Redesigning a nanobody against a HicB family antitoxin

The target was a type II toxin-antitoxin system HicB family antitoxin from Thioalkalivibrio.

Target sequence: MRYMSYGVRLSRDEAGRYLVTCRDVPEALTDGESQEEALREMGDALRVALAGYVTEGRPIPTPSLTRDGETIVEVDVD

Starting nanobody, numbered sequentially along the chain: DVQLVESGGGVVQPGGSLRLSCVASGYTFGFYLMGWYRQAPGKEREKVAHIFLNGRARYADSAKGRFTISRDESKNTVYLQMNSLRPEDTAAYYCRAESALYEEDYWGQGTLVTVSS

This is the structural model for those sequences.
């Protein structure tokens, strides 16, 4: 089992939903009705995006050092 | 170069349905937030819906419950299924591909939808 850990950023939109982004994996953009839902959806979005990198023969992006205000999301890449 | 081509517009009666398609070429489809916008005569362009890579979708209040956005990665295509159409849905409909990280923003040329009796 191999896990990658990416820093993600949550922000609230005008409707009170949580938008979640990952600067190392820009394709992994999603949202949720709560912080917990947004992070769960981001785990799935990262898994889908990284599978696409593998399918296209692209190297999986190396996680950057986490900045203040980011949350860690672990994703299984095996 | 990125190209977006919309199709599926036309004239329908109130209560009718249409399915719009947006075929994308010139880039890897999964790197962009895909969306549908519309512009009625004399009005500003407004967002109708967008869809994330993992299939999660968001809708404007005017579209909720009537419209469904979807994507098919194998065809590089985004769809807008429009049901229960109303005269106020009459507009030119545009596909948009955007990436905030790459500061890229592409629009299709539009497809016209007319809802009238």
């Amino acid at each position: 089992m191999r896990y990658m850990s990416y820093g993600v950023r949550l922000s609230r939109d005008e409707a009170g939903r949580y938008l979640v982004t990952c600067r190392d994996v820009p394709e992994a953009l999603t949202d949720g009705e709560s912080q917990e839902e947004a992070l769960r959806e981001m785990g799935d979005a990262l898994r889908v995006a990284l599978a696409g990198y593998v399918t296209e023969g692209r190297p999986i992006p190396t996680p950057s050092l986490t900045r203040d205000g980011e949350t860690i999301v672990e994703v299984d890449v095996d | 170069d990125v190209q977006l081509v919309e199709s599926g517009g036309g004239v329908v009666q109130p209560g009718g349905s249409l399915r719009l398609s947006c075929v994308a070429s010139g880039y890897t489809f999964g790197f962009y937030l895909m969306g549908w916008y519309r512009q009625a005569p004399g009005k500003e362009r407004e967002k109708v819906a967008h869809i994330f890579l993992n299939g999660r979708a968001r809708y404007a209040d005017s579209a909720k419950g009537r419209f469904t956005i979807s994507r098919d990665e194998s065809k590089n295509t985004v769809y807008l299924q429009m049901n229960s159409l109303r005269p106020e849905d009459t507009a030119a409909y545009y596909c948009r591909a955007e990436s905030a990280l790459y500061e890229e923003d592409y629009w299709g040329q539009g497809t016209l939808v007319t809802v009238s009796s």

Every structure and outcome described here was predicted by computation, not measured.

Trial 1. Phe31 to Tyr in CDR1 and Arg58 to Gly in CDR2 lowered the predicted affinity relative to the parent sequence, the best design so far. Phe31 had rested against target Glu27, while binder Arg58 had formed salt bridges with target Asp31 and Glu33. The variant could not be placed reliably on the target, so the added hydroxyl and the deleted side chain could not be judged separately.

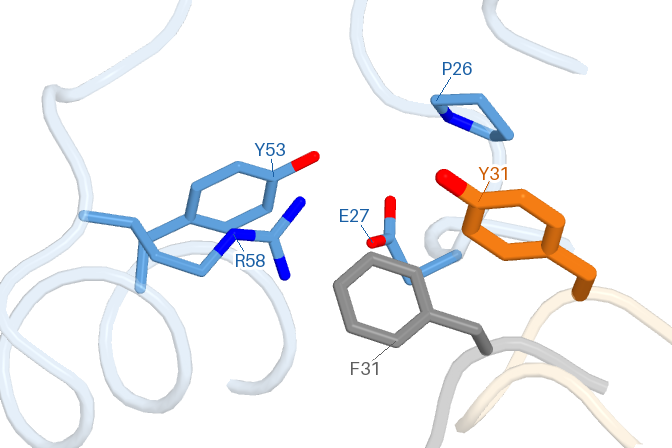
Phe31 to Tyr near target Pro26, Glu27, Tyr53 and Arg58, with the old side chain gray, the new one orange and target residues blue. Throughout, dashed lines are the polar contacts of just the one model drawn; some don't hold up in repeat predictions, and the text doesn't count them.

Trial 2. Leu53 to Val and Asn54 to Val, both in CDR2, would make binding weaker on this prediction. Leu53 had touched Glu27, Val48 and Ala49 of the target, and Asn54 had hydrogen-bonded to Glu41 on its helix. No dependable binding mode emerged. Valine is shorter than leucine and lacks asparagine's polar amide, so either change could have been costly.

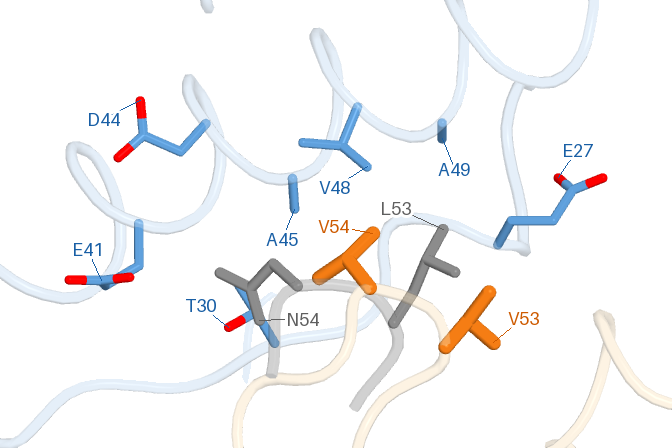
Leu53 to Val and Asn54 to Val near target Glu27, Glu41, Ala45, Val48 and Ala49.

Trial 3. Arg56 to Asn with Arg58 to Asn, in CDR2, was a probable impairment in the model. Arg56 had formed salt bridges with target Asp31, Glu37 and Glu41 and a hydrogen bond to the Asp31 backbone. Removing both positive charges from this acidic patch plausibly explained why the variant found no clear placement.

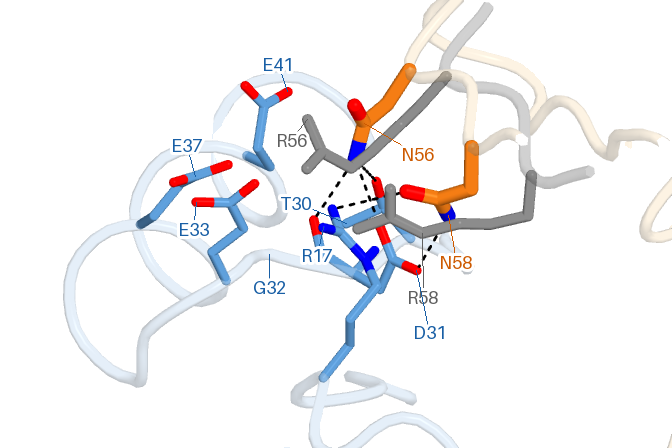
Arg56 to Asn and Arg58 to Asn near target Asp31, Glu33, Glu37 and Glu41.

Trial 4. Introduced together, Phe31 to Leu, Leu33 to Phe, Arg56 to Leu and Leu101 to Ile produced a loss in predicted binding. They spanned all three CDRs, altering contacts with target Glu27, Leu29, the acidic patch and Pro26, respectively. Leucine could not replace arginine's salt bridges, but with four changes and an uncertain complex, no single cause could be assigned.

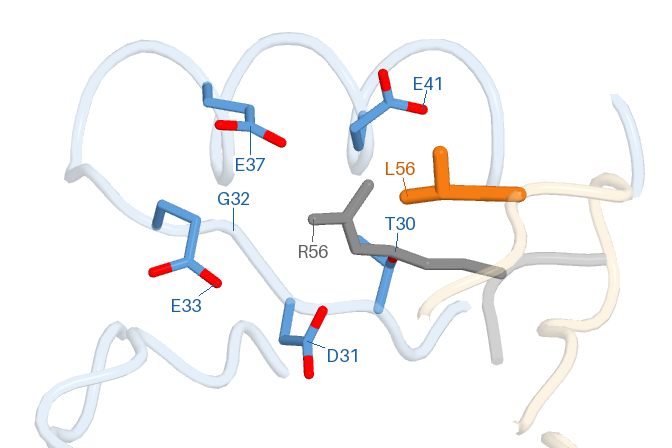
Arg56 to Leu near target Asp31, Glu33, Glu37 and Glu41.

Trial 5. The Arg56 to Ala variant was impaired in modelled binding. This change alone left the nanobody without a reliable position on the target. Alanine has neither the reach nor the charge to engage the target's carboxylates, which suggested that Arg56 served as an anchor.

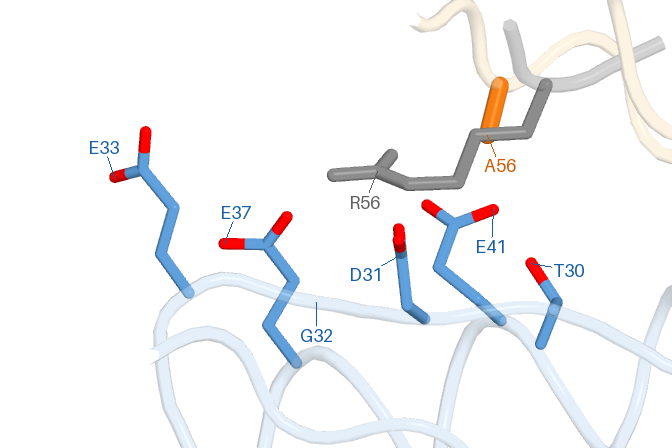
Arg56 to Ala near target Asp31, Glu37 and Glu41.

Trial 6. The combination of Phe31 to Tyr, Phe52 to Ser, Leu101 to Arg and Tyr102 to Arg seemed to hurt predicted binding. In CDR2, Phe52 had covered target Leu29, Thr30 and Asp31. In CDR3, Leu101 and Tyr102 had leaned on target Pro26, with Leu101 also touching target Arg23. No convincing complex formed, perhaps because small or charged side chains suited these packing sites poorly.

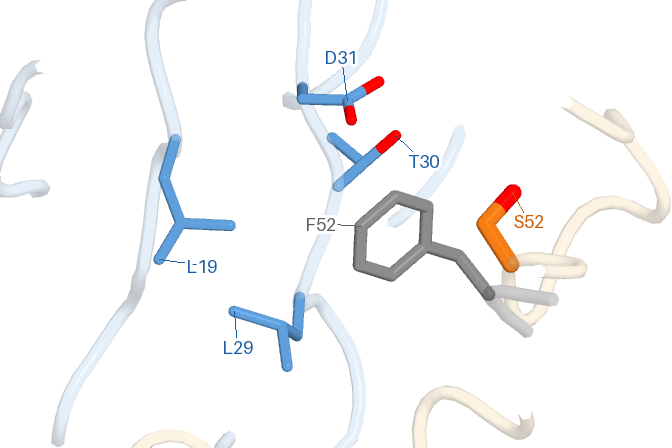
Phe52 to Ser near target Leu29, Thr30 and Asp31.

Trial 7. With Phe31 to Leu alone, the predicted affinity was compromised. The ring had lain against target Glu27, and the leucine variant had no well-defined binding mode. Hydrophobicity alone was apparently insufficient here, and the ring's broad, flat face may have mattered. The starting design remained the parent sequence.

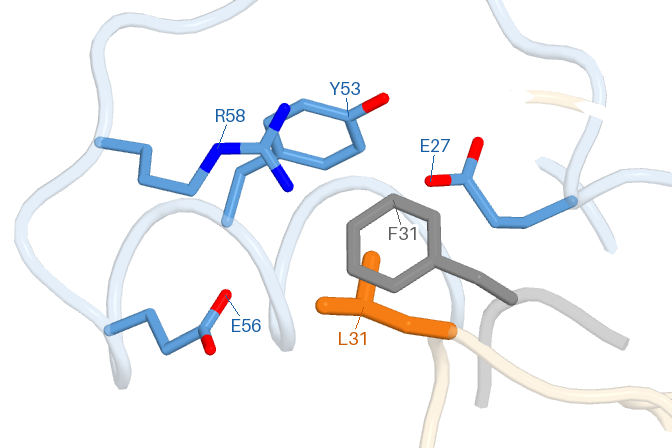
Phe31 to Leu near target Glu27, Tyr53 and Glu56.

Trial 8. Ser99 to Arg, in CDR3, would make binding stronger according to the prediction. Neither side chain touched the target consistently, so direct contacts did not explain the gain. Elsewhere, binder Thr28 gained contact with target Glu56, and Phe31 with target Tyr53. Added positive charge may also have suited the acidic target. This variant became the parent sequence.

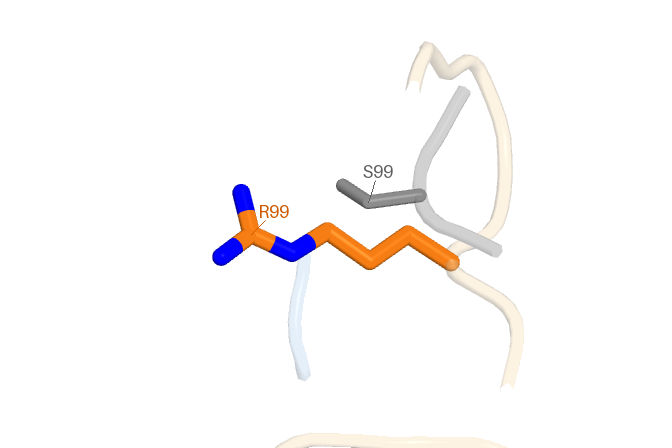
Ser99 to Arg, with no target residue close enough to be drawn.

Trial 9. Tyr27 to Asp in CDR1, with Arg58 to Asn, was a probable improvement in the model. Tyr27 had made no lasting contact, and Asp27 only grazed target Arg58. Binder Asn58 traded the old salt bridges for a hydrogen bond to target Asp31 and still touched target Arg17, perhaps now without charge repulsion. The nanobody shifted, bringing its Phe29 against target Tyr53, Glu56 and Arg58, while Thr28 and Phe31 lost contacts. Both changes were carried forward, though neither could be credited alone.

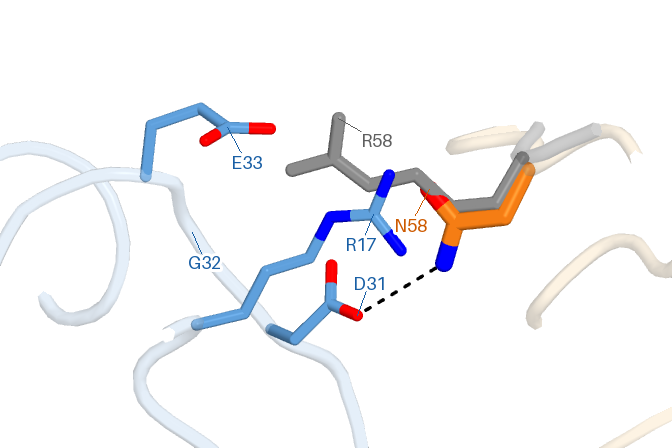
Arg58 to Asn near target Arg17, Asp31 and Glu33.

Trial 10. Introduced into the parent sequence, Gly30 to Arg, Leu53 to Ile, Ala100 to Pro and Tyr102 to Leu produced a large gain in predicted binding. In CDR1, Gly30 had scarcely reached target Glu27, whereas Arg30 lay against Val48 and Gly52 of the target helix. Ile53 exchanged target Glu27 for Ala45 while keeping Val48 and Ala49. Pro100 met target Leu29 instead of Pro26, and Leu102 reached Pro26, which Tyr102 had ceased to touch steadily. The nanobody shifted again: Phe29 lost its contacts, Thr28 hydrogen-bonded to target Glu56, and Phe31 returned to target Glu27. Better nonpolar packing was a plausible shared cause, and all four changes were kept.

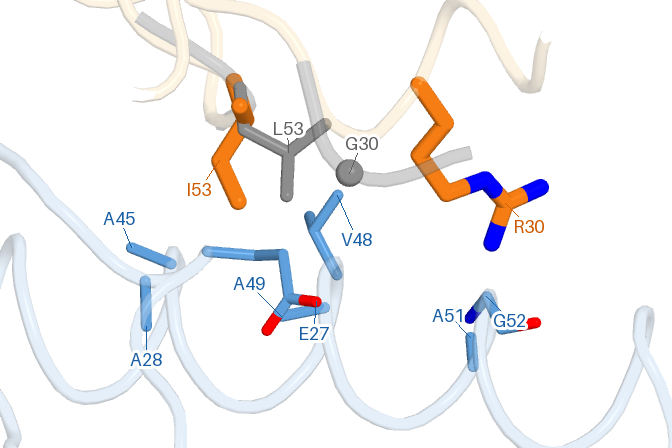
Leu53 to Ile and Gly30 to Arg near target Ala45, Val48, Ala49 and Gly52.

Trial 11. The variant with Arg56 to Tyr and Leu102 to Met was severely impaired in modelled binding. Arg56 had by now paired with target Asp31, Glu33 and Glu37, and Leu102 had covered target Pro26. The complex could no longer be predicted with confidence. Since methionine preserved nonpolar character, the lost charge was the likelier cause, although it was not isolated.

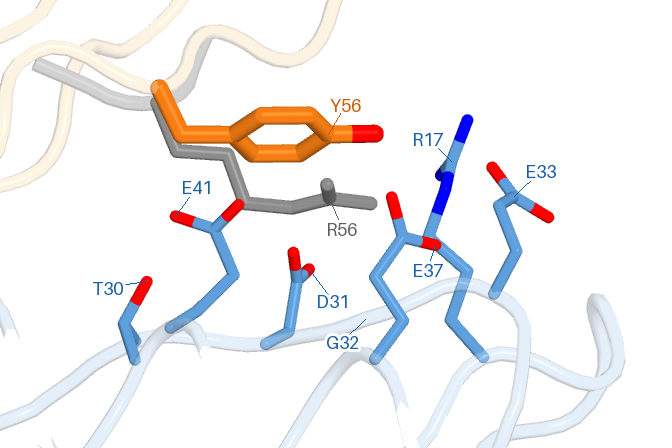
Arg56 to Tyr, laid onto the parent's pose, near target Asp31, Glu33 and Glu37.

Trial 12. Arg30 to Trp with Arg56 to Ser seemed to hurt predicted binding greatly. Trp30 retained the contacts with target Val48 and Gly52, but Ser56 merely brushed target Thr30, Asp31 and Glu41 and formed no salt bridges. Binder Asn54 also lost a hydrogen bond to target Thr30. The damage appeared to center on position 56.

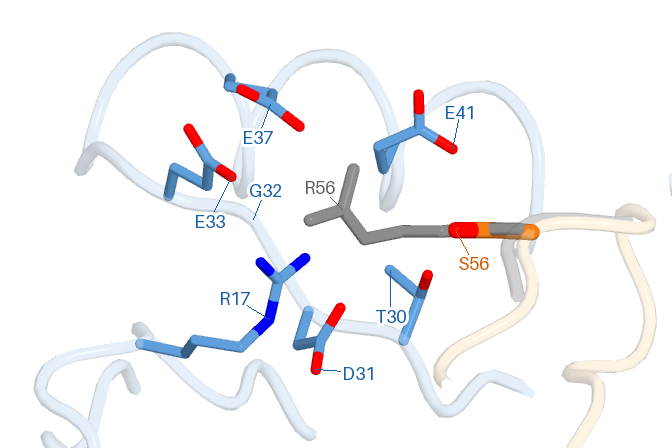
Arg56 to Ser near target Thr30, Asp31, Glu33, Glu37 and Glu41.

Trial 13. For Phe52 to Ala with Leu102 to Glu, the predicted affinity fell sharply. Ala52 touched only target Thr30, giving up Leu29 and Asp31, and Glu102 did not hold the contact with target Pro26. A new hydrogen bond from binder His50 to target Asp31 evidently did not compensate for the loss of two nonpolar surfaces.

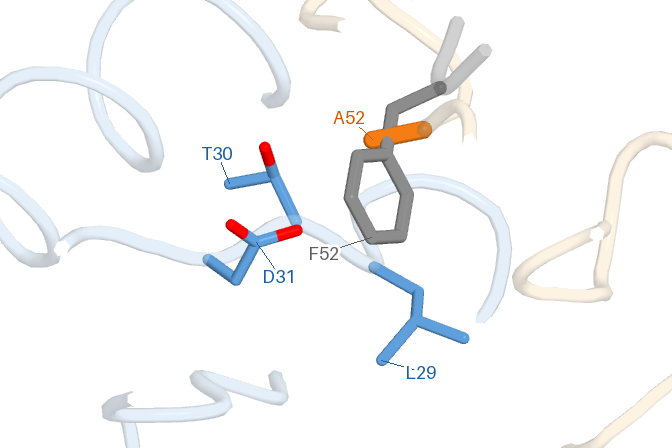
Phe52 to Ala near target Leu29, Thr30 and Asp31.

Trial 14. On this prediction, Asn58 to Tyr would make binding weaker. Asparagine had touched target Arg17 and hydrogen-bonded to target Asp31, whereas tyrosine made no persistent contact. Nearby, binder Arg56 switched a salt bridge from target Glu33 to Glu41. The compact amide seemed to fit this polar site better than the bulky ring.

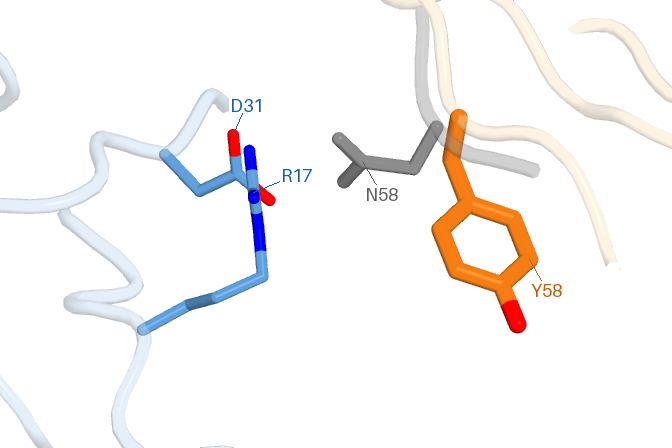
Asn58 to Tyr near target Arg17 and Asp31.

Trial 15. Asp27 to Gln, Arg56 to Tyr, Asn58 to Phe and Pro100 to Lys together amounted to a probable major impairment in the model. Gln27 removed a negative charge that had sat near target Glu56. However, the two rings replaced the polar partners of target Asp31, and lysine replaced the proline that had rested on target Leu29. No trustworthy placement emerged to separate these effects.

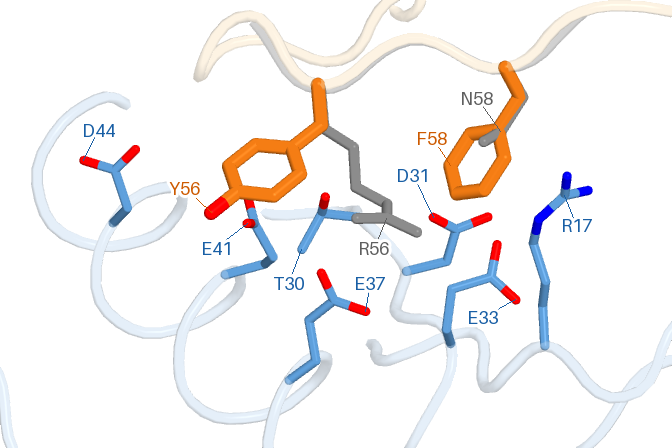
Arg56 to Tyr and Asn58 to Phe, laid onto the parent's pose, near target Arg17, Asp31, Glu33 and Glu37.

Trial 16. Introduced alone, Leu101 to Phe produced a large loss in predicted binding. Leucine had fitted against target Thr21 and Pro26, while phenylalanine kept no stable contact. Both are hydrophobic, so the larger, rigid ring was probably the wrong shape for the site.

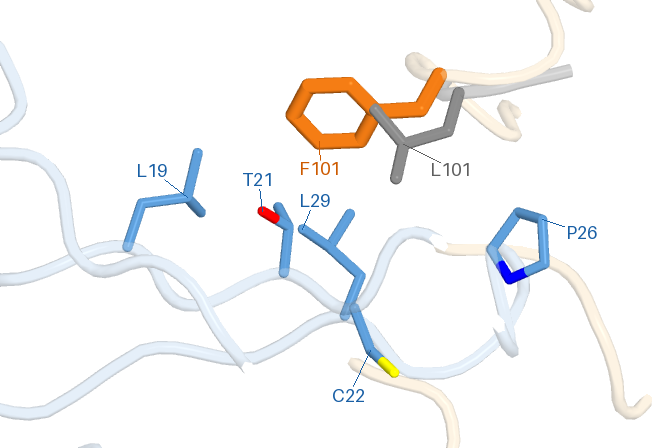
Leu101 to Phe near target Thr21, Pro26 and Leu29.

Trial 17. The variant with Arg30 to Lys, Phe52 to Tyr, Arg56 to Asn and Leu102 to Ile was impaired in modelled binding. Lys30 kept target Gly52 but lost Val48. Tyr52 preserved the ring's packing and added a hydrogen bond to target Asp31, and Ile102 still met target Pro26. Asn56 lost the salt bridges but hydrogen-bonded to target Thr30 and Asp31. These polar contacts may have made the decline smaller than with serine or tyrosine at position 56, though the accompanying changes differed.

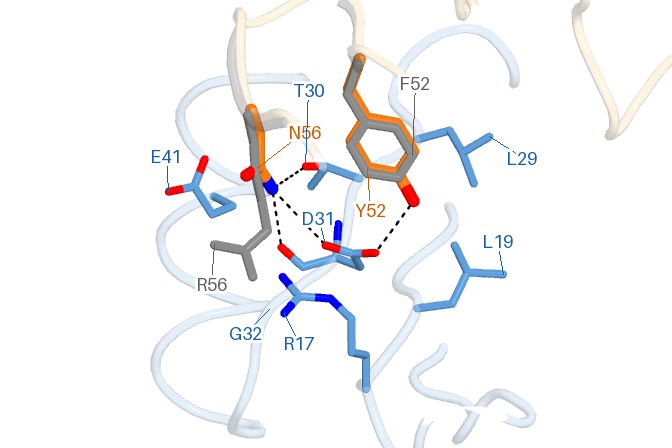
Arg56 to Asn and Phe52 to Tyr near target Leu29, Thr30, Asp31 and Glu41.

Trial 18. The Ile53 to Phe change seemed to hurt predicted binding badly. Isoleucine had nestled against target Ala45, Val48 and Ala49; phenylalanine kept only Ala49 and touched Glu27 instead. The nanobody shifted, and its Thr28 and Arg30 lost their contacts with target Glu56 and Gly52, respectively. The ring was probably too bulky for this stretch of helix.

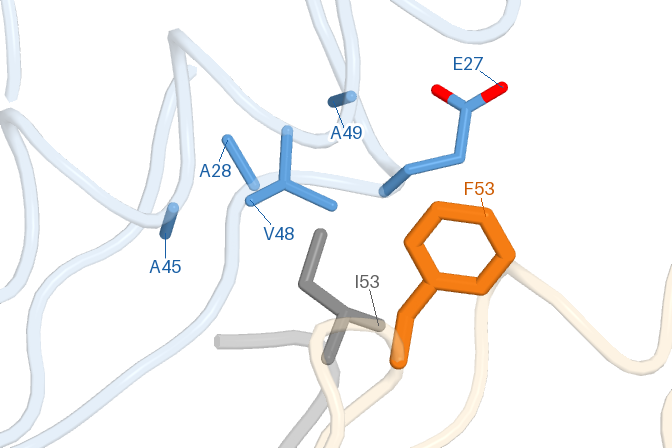
Ile53 to Phe near target Glu27, Ala45, Val48 and Ala49.

The best design overall came from trial 10 and also carried the changes from trials 8 and 9. It was predicted to bind far better than the starting design, with a confidently modelled interface.

Final sequence: DVQLVESGGGVVQPGGSLRLSCVASGDTFRFYLMGWYRQAPGKEREKVAHIFINGRANYADSAKGRFTISRDESKNTVYLQMNSLRPEDTAAYYCRAERPLLEEDYWGQGTLVTVSS

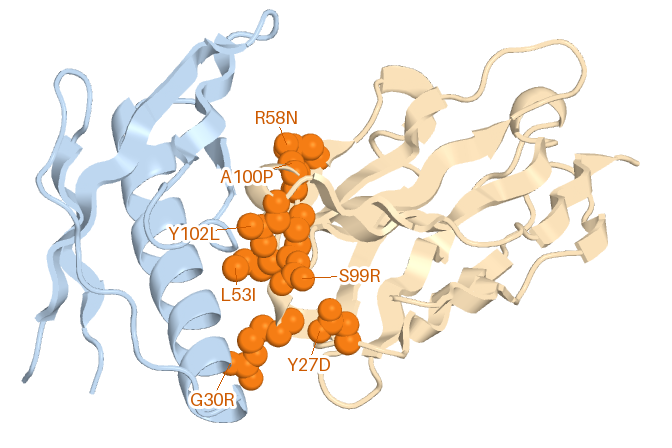
The final complex, with the target pale blue, the binder pale orange and the side chains that differ from the start as orange spheres.

Against this target, the predictions favored a charged anchor surrounded by closely fitted packing. Binder Arg56 supplied the anchor at target Asp31, Glu33 and Glu37, and every variant lacking it fared worse. Beside it, small amides suited positions 54 and 58, hydrogen-bonding to target Thr30 and Glu41 and to Asp31, respectively. Arg99 was also favored, and in the final model it formed a salt bridge with target Glu27.

For packing, the predictions favored rings at binder position 31, against target Glu27 and the helix around Tyr53, and at position 52, over target Leu29 to Asp31. Aliphatic side chains suited position 53 on the helix and position 101 beside target Pro26. Arg30, Pro100 and Leu102 extended this packing, although their benefit was seen only as part of a group. The predictions argued against removing the charge at 56, shrinking the rings at 31 or 52, placing charges at 101 or 102, and putting aromatic bulk at 53, 58 or 101.